# A minibinder against bacterial methylglyoxal synthase

The starting design was a helical minibinder of 91 residues, modelled against a bacterial methylglyoxal synthase.

Target sequence: MKQHKVIALVAHDNRKRDLIEWVSWNHALLAQHSLVCTGTTGRLVEEALARKAGETKGPKPPAPPIRKLKSGPLGGDQQLGALIAEGHIDIVIFFWDPMEPQPHDVDVKALLRIAVVYNIPMACSRSSADFLISSPLLNKVYEPALTDYSGYIKRKVEGD

Starting binder sequence: GRKEQAEALIEVFWADIKEDPEDFDSYYYWAYLVARSGKPSSPLLREFVRLLKRAFRKGKGKLSPSYREFYEMIIELFEKGDFERFLALLR

Computed backbone of the complex, before any changes:
């Protein structure tokens, strides 16, 4: 991944307020990167960052680029999964709701599997997100090592 | 490399489909990764479509209207082998 990261920001409906608070608190760090958001989350994030830039004393960083994924029959969740599989996402911040079934959102299990297979950082809680973005690696070139799955593939092809 | 990762994911999502035939997300990710590979065999495609049709008939009541439309489209496009149209919808 390049020094400039592409960071996906995703939240289930009941977690969106928490994500927006987290974004506002970390606005200076996030402004150094590009953001990818699903649906309404993208508008809320954009508004929160603009508000924090207006409130900040001293030099104001330019607003980060924000890609808002489409809503509609395909939903932003499917687009996000495809972007991760294609290597267009460097970091995933996903505030999921552990207390509610997911009527319309990306399956957390499938997204986690893809992130692990491609070895991209993923945070599913505020504390994990805080640790992730505080890393010295956030603003450095970092090439994730890929696990060798050739043994798994060979057993599946040759096995029953 | 990224191709090996995609191959491993195809295999593990296929295994998930076999273990839980009503896990719609596994059908989507398998379909996406296979369409990107451009090389699915006809018997494998027929089995995929058969399994997804069965799962859809049983489980569509639990899907939102947009997800029902989405999986109907996957069934149609994979029956016809129109992977390019499927991938274009995700861009």
């Amino acid at each position: 991944m390049k020094q400039h990261k592409v960071i996906a920001l995703v939240a289930h409906d009941n977690r969106k307020r928490d994500l927006i608070e987290w974004v506002s608190w970390n606005h200076a760090l996030l402004a150094q990167h590009s953001l990818v958001c699903t649906g309404t989350t993208g508008r809320l994030v954009e508004e929160a960052l603009a508000r924090k830039a207006g409130e900040t004393k001293g030099p104001k960083p330019p607003a980060p680029p924000i890609r808002k994924l489409k809503s509609g029959p395909l939903g932003g969740d499917q687009q996000l999964g495809a972007l991760i599989a294609e290597g267009h996402i460097d970091i995933v911040i996903f505030f999921w709701d552990p207390m509610e079934p997911q009527p319309h959102d990306v399956d957390v299990k499938a997204l986690l599997r893809i992130a692990v297979v491609y070895n991209i950082p993923m945070a599913c809680s505020r504390s994990s997100a805080d640790f992730l973005i505080s890393s010295p690696l956030l603003n450095k070139v970092y090439e994730p090592a890929l696990t060798d799955y050739s043994g798994y593939i060979k057993r599946k092809v040759e096995g029953d | 490399g990224r191709k090996e990762q995609a191959e491993a994911l195809i295999e593990v999502f296929w295994a998930d489909i076999k273990e839980d035939p009503e896990d719609f997300d596994s059908y989507y990710y398998w379909a996406y990764l296979v369409a990107r590979s451009g090389k699915p065999s006809s018997p494998l495609l027929r089995e995929f479509v058969r399994l997804l049709k069965r799962a859809f008939r049983k489980g569509k009541g639990k899907l939102s209207p947009s997800y029902r439309e989405f999986y109907e489209m996957i069934i149609e496009l994979f029956e016809k082998g129109d992977f390019e149209r499927f991938l274009a919808l995700l861009r």

Binder helix 1 lay across target A110, R113, I114, V117 and Y118 and reached target Y149, Y152 and I153. Helix 2 covered the target surface from Q78 to E86, with binder Y29 also touching target A110 and I114. Helix 4 met the target loop around P73 and L74.

All structures, and every judgment of whether binding rose or fell, came from computation rather than measurement. Each design was compared with the current lead, initially the starting design, and its swaps were kept only if it became the new lead. Swaps always refer to binder residues.

## The helical binding face

With F13Y/A15L/D16Q/Y67R, engagement of the target was predicted to be severely impaired. In helix 1, binder L15 gained packing on target I153 and K156, but Y13 kept little of the phenylalanine's contact with target A110, R113 and I114, and Q16 gave up the salt bridge to target R113. Binder R67 turned a hydrogen bond with target D77 into a salt bridge. The whole binder shifted, so no single swap could be blamed.

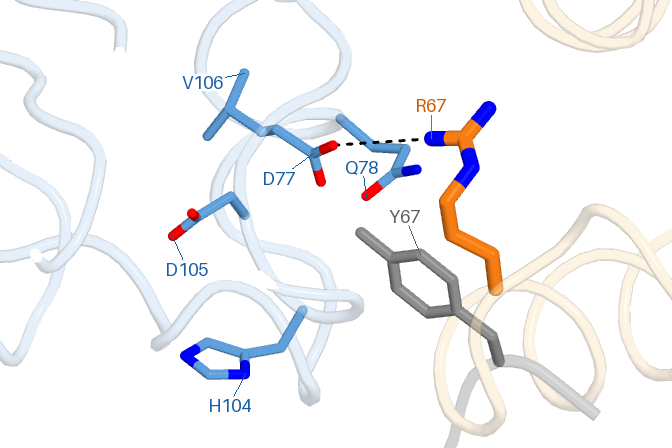
Binder Y67R near target D77, Q78 and H104, with the old side chain in gray, the new one in orange and target residues in blue. Each close-up shows one of several predicted models, with close polar atoms joined by dashes; the text counts only contacts that most of the models share.

The next design, Q5R/Y29F, had a far looser predicted hold. Binder Q5 had rested on target V117, Y118 and L146 and hydrogen-bonded to the backbone of target T147, while binder Y29 had touched target G81, A110 and I114. The new design could not be placed reliably, leaving its contacts unknown.

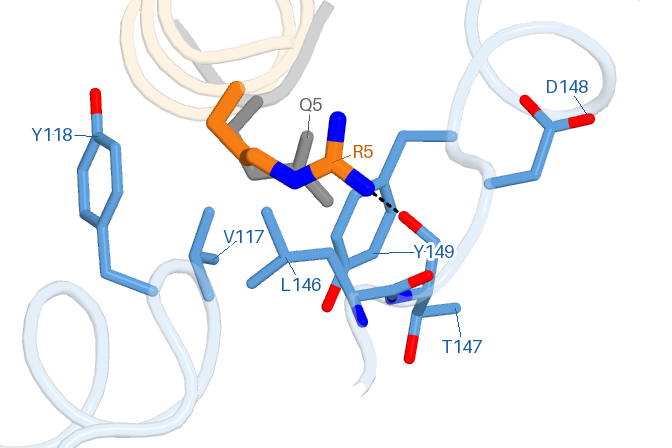
Binder Q5R near target V117, Y118, L146 and T147.

Bearing L33F, the binder was predicted to bind more strongly, and this design became the current lead. The helix 2 leucine had only grazed target A85, whereas phenylalanine settled against both target A85 and I114. The larger ring probably filled nonpolar space that leucine had left open.

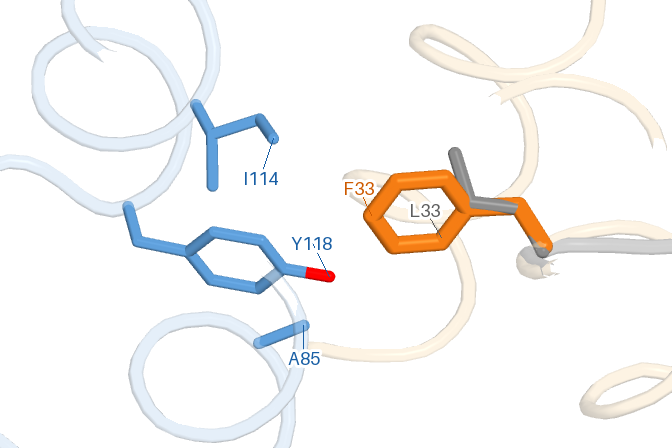
Binder L33F near target A85, I114 and Y118.

Under E7Q/E11R/Y29F/F33M, computed affinity went down. Binder Q7 and F29 kept the packing of the residues they replaced, and R11 gained a salt bridge to target D160 and hydrogen bonds to the target backbone at I153 and R155. Binder M33, however, no longer reached target I114. Losing that nonpolar contact may have outweighed the polar gains, although the swaps were not separated.

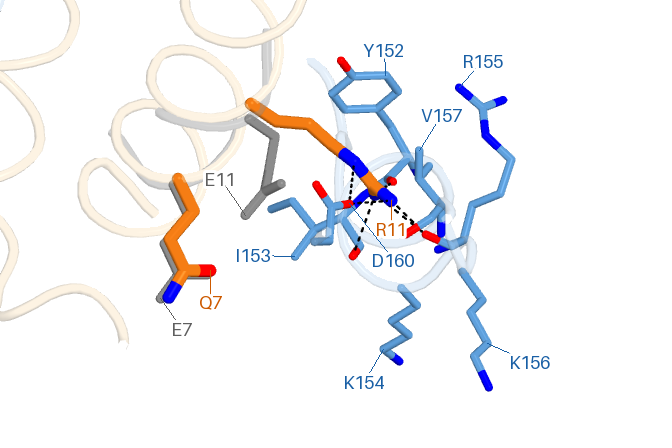
Binder E11R and E7Q near target Y152, I153, R155, K156 and D160.

## The start of helix 1 and the interface rim

For E4R/Y32W, the prediction was a loss in affinity. Although close to the like-charged target D148, binder E4 had lain against target Y149 and S150 and hydrogen-bonded to the latter's backbone. Arginine barely reached this region. In helix 2, binder W32 traded a hydrogen bond to target E86 for broader packing over target A82, A85 and E86. The lost fit at position 4 was a plausible cause, despite the more suitable charge.

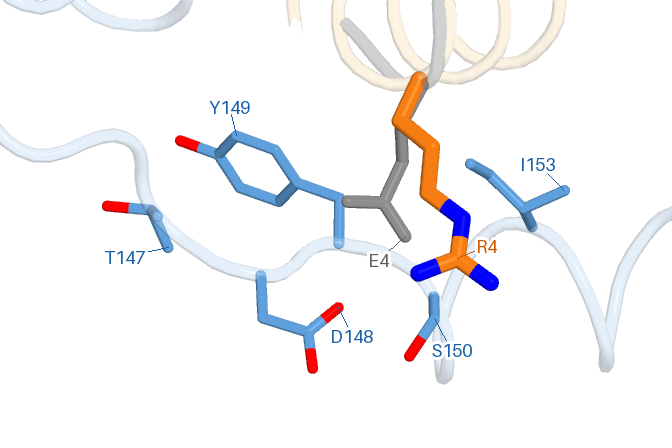
Binder E4R near target D148, Y149 and S150.

The computed verdict on Q5R/V12I was much worse binding. Binder R5 stayed on target V117, Y118 and L146, but its hydrogen bond moved from the backbone of target T147 to that of V117. Binder I12 touched target R113 as valine had. Between these positions, helix 1 lost contacts with target Y152 and I153, suggesting that the bulkier side chains disturbed its seating. Both designs containing Q5R fared badly, though neither isolated it.

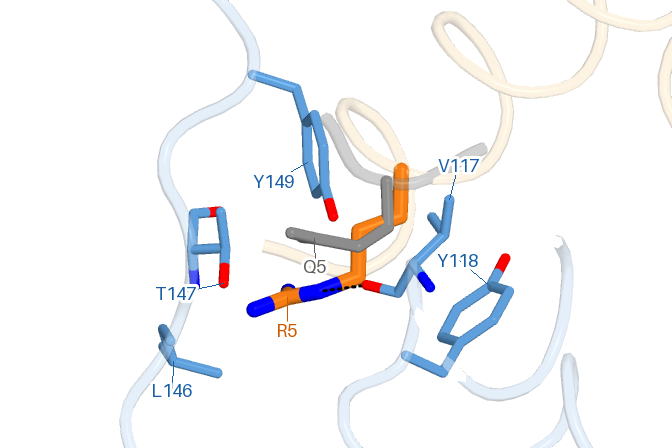
Binder Q5R beside target V117, Y118, L146 and T147.

## The central patch and its flanking loops

When the binder took on L9D/R36S/Y67W/F70S, its predicted engagement was greatly impaired, and no dependable binding arrangement emerged. Binder L9 had sat among target R113, I114, V117 and Y118, where burying an aspartate would probably be costly. The other swaps replaced binder R36, which had touched target E86, and binder Y67 and F70, which had covered the target loop at P73.

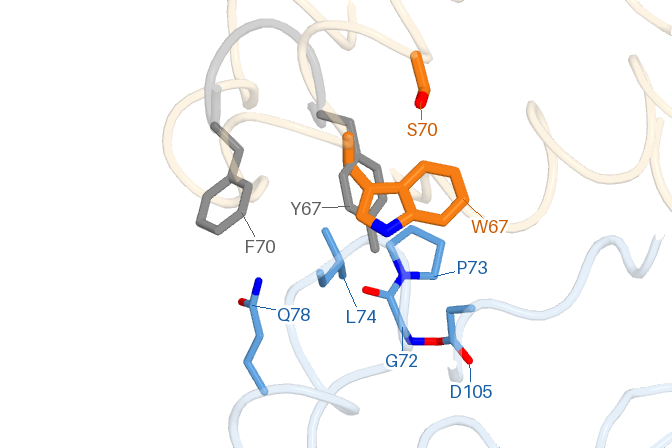
Binder Y67W and F70S near target G72, P73 and L74.

D25T/L44R tightened the modelled hold and became the current lead. At the start of helix 2, binder D25 had faced the equally negative target D107. Threonine removed that pairing, hydrogen-bonded to target D107 and touched target V106. Position 44, in helix 3, made no consistent target contact before or after. Relief of repulsion was therefore the likelier explanation, though a contribution from binder R44 could not be excluded.

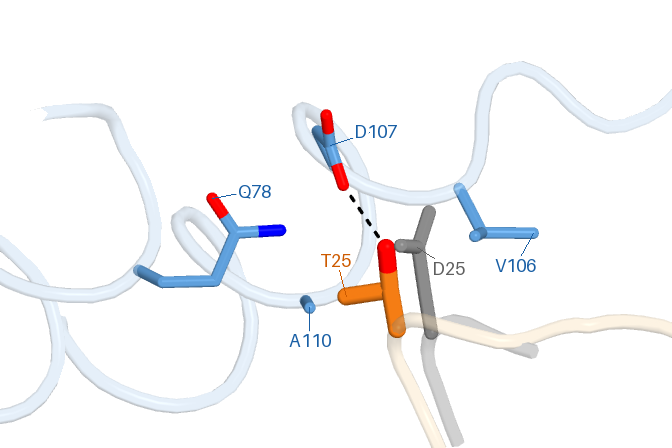
Binder D25T near target V106 and D107.

Bearing Y28S, the binder was expected to bind less strongly. The helix 2 tyrosine had lain against target Q78 and hydrogen-bonded to its backbone, while serine scarcely reached it. Binder R36 also lost its salt bridge to target E86, despite new contacts with target A85. Serine was apparently too short to support this part of the helix.

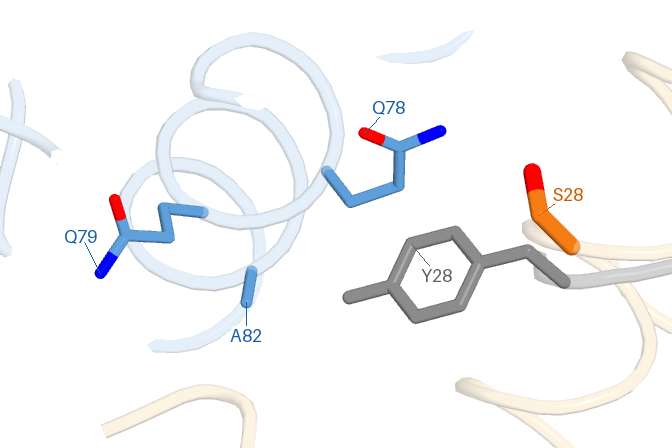
Binder Y28S near target Q78, Q79 and A82.

Under E11D/F70Y, predicted affinity fell steeply. Binder D11 still touched target Y152 and K156, and binder Y70 still touched target P73 and L74. Both swaps were chemically modest, and the contacts did not explain the loss.

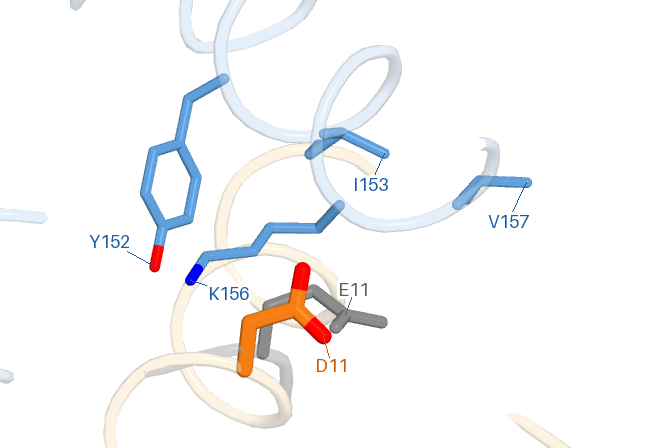
Binder E11D near target Y152 and K156.

For E11Y/Y32H, the models pointed to a large loss in affinity. Binder Y11 kept the packing on target Y152 and K156 but removed a negative charge beside that lysine. Binder H32 remained on target A82 without the hydrogen bond to target E86. Reduced coverage by the smaller histidine ring may have contributed, but neither swap was tested alone.

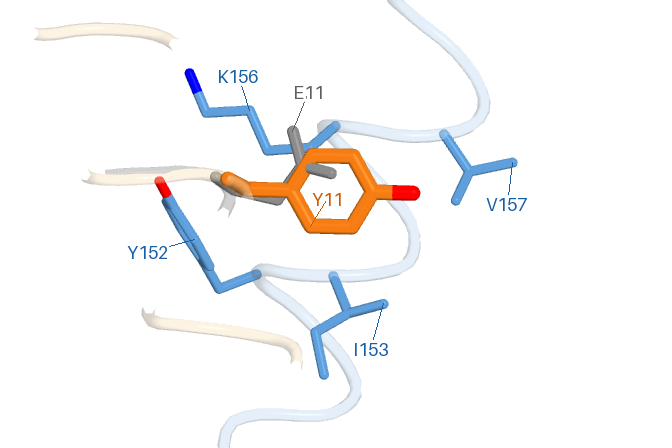
Binder E11Y near target Y152, I153 and K156.

The predicted verdict on S66F/L90M was worsened binding. In helix 4, binder S66 had only brushed target P73, whereas phenylalanine packed against target L74 and G75. Binder Y67 gained hydrogen bonds to the loop backbone, but binder F70 lost its hold on target P73 and L74, so the new ring may have displaced a useful contact. In helix 5, binder M90 lost the leucine's faint contact with target L74.

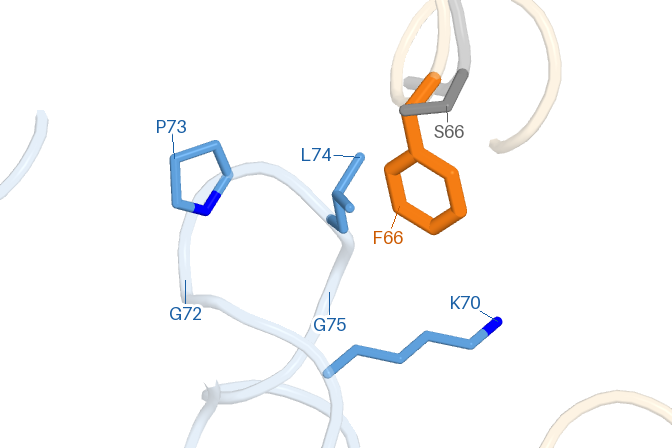
Binder S66F near target P73, L74 and G75.

## Helix 2 and its neighbours

With R2Q/E7F/Y29R/F33E, engagement was predicted to be severely impaired, and the complex could not be modelled with confidence. Binder R2 had hydrogen-bonded to the backbone of target I84 and A85, and binder E7 had touched target I153. Binder Y29 and F33 had both covered target I114. Replacing those rings with charged side chains probably suited this nonpolar surface poorly, though the other swaps may have shared responsibility.

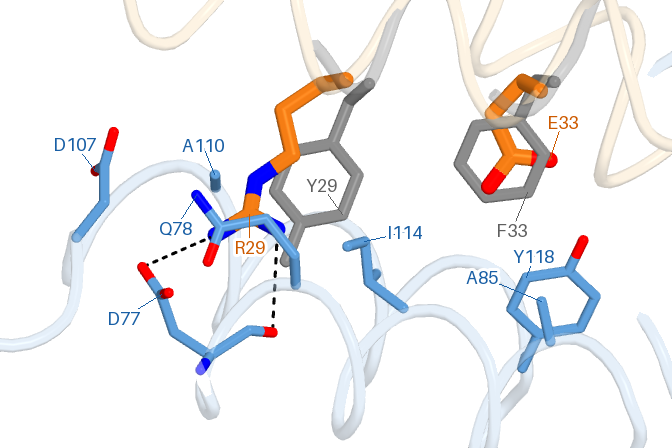
Binder Y29R and F33E near target A85, A110, I114 and Y118.

Y29V alone loosened the predicted hold. The binder's tyrosine had spanned target Q78, G81, A110 and I114 and hydrogen-bonded to the backbone of target D77. Valine made only marginal contact with target A110 and I114, and neighbouring binder Y28 lost its hydrogen bond to target Q78. Hydrophobicity without the ring's reach appeared insufficient.

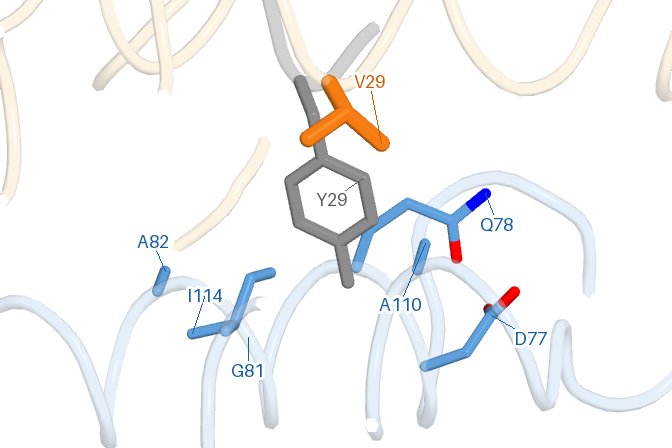
Binder Y29V near target D77, Q78, G81, A110 and I114.

Bearing A15D/D16A/Y32W/S66E, the binder was predicted to bind more strongly, making this design the current lead. Binder D15 formed a salt bridge with target K156 where alanine had made no steady contact, while binder A16 gave up the salt bridge to target R113. Binder W32 again spread over target A82, A85 and E86, and binder E66, like serine, only grazed target P73. The new salt bridge and broader packing may both have helped, but Y32W had also appeared in a losing design and could not be credited alone.

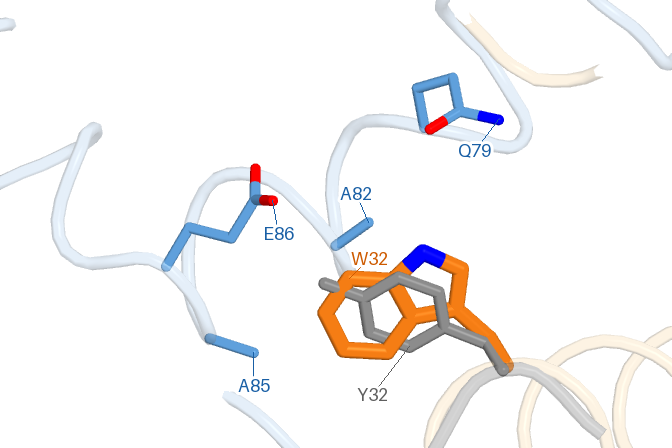
Binder Y32W near target A82, A85 and E86.

Under F33Y, computed affinity dropped sharply. The binder's phenylalanine had contacted target A85, I114 and Y118, but tyrosine retained only A85. The added hydroxyl probably found neither room nor a polar partner, moving the ring off the nonpolar patch.

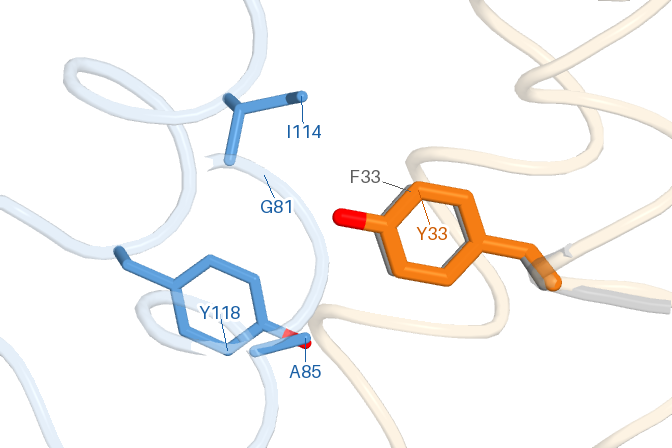
Binder F33Y near target A85, I114 and Y118.

## The final complex

The best design carried A15D/D16A/D25T/Y32W/L33F/L44R/S66E. It was predicted to bind far better than the starting design, and its interface was modelled with confidence. In this complex binder R44 formed a salt bridge with target D160, while binder T25 touched target D107 without its earlier hydrogen bond.

Final binder sequence: GRKEQAEALIEVFWDAIKEDPEDFTSYYYWAWFVARSGKPSSPRLREFVRLLKRAFRKGKGKLSPEYREFYEMIIELFEKGDFERFLALLR

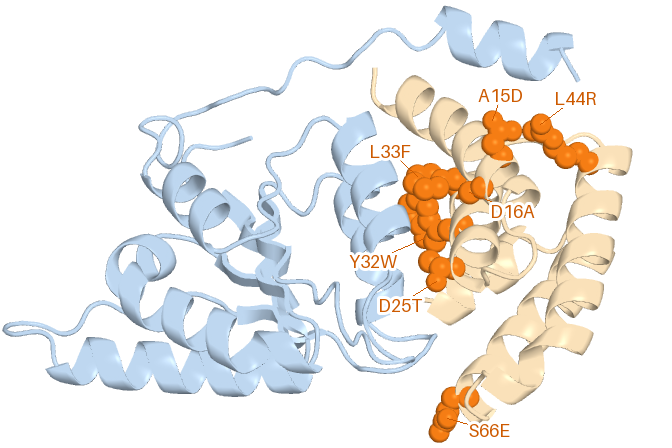
The final complex, with the target in pale blue, the binder in pale orange and side chains that differ from the start as orange spheres.

## What the predictions favor

The predictions favored nonpolar and aromatic coverage of target I114 and its surroundings, supplied by binder L9, F13, Y29 and F33. Single swaps gave the clearest evidence: binder position 33 preferred phenylalanine to leucine or tyrosine, and positions 28 and 29 preferred tyrosine to the small side chains tried.

Evidence at the rim came from combined swaps and was less certain. It favored a small neutral residue at binder position 25 beside target D107, an acid at 15 facing target K156, and a large aromatic at 32 over target A82, A85 and E86. Binder E4, Q5 and E11 along helix 1, and Y67 and F70 on the target's P73 loop, were best left in place.

The models argued against putting charge into the central patch, adding a hydroxyl at binder position 33, shortening the helix 2 aromatics, and adding bulk at the rim that unseats existing contacts.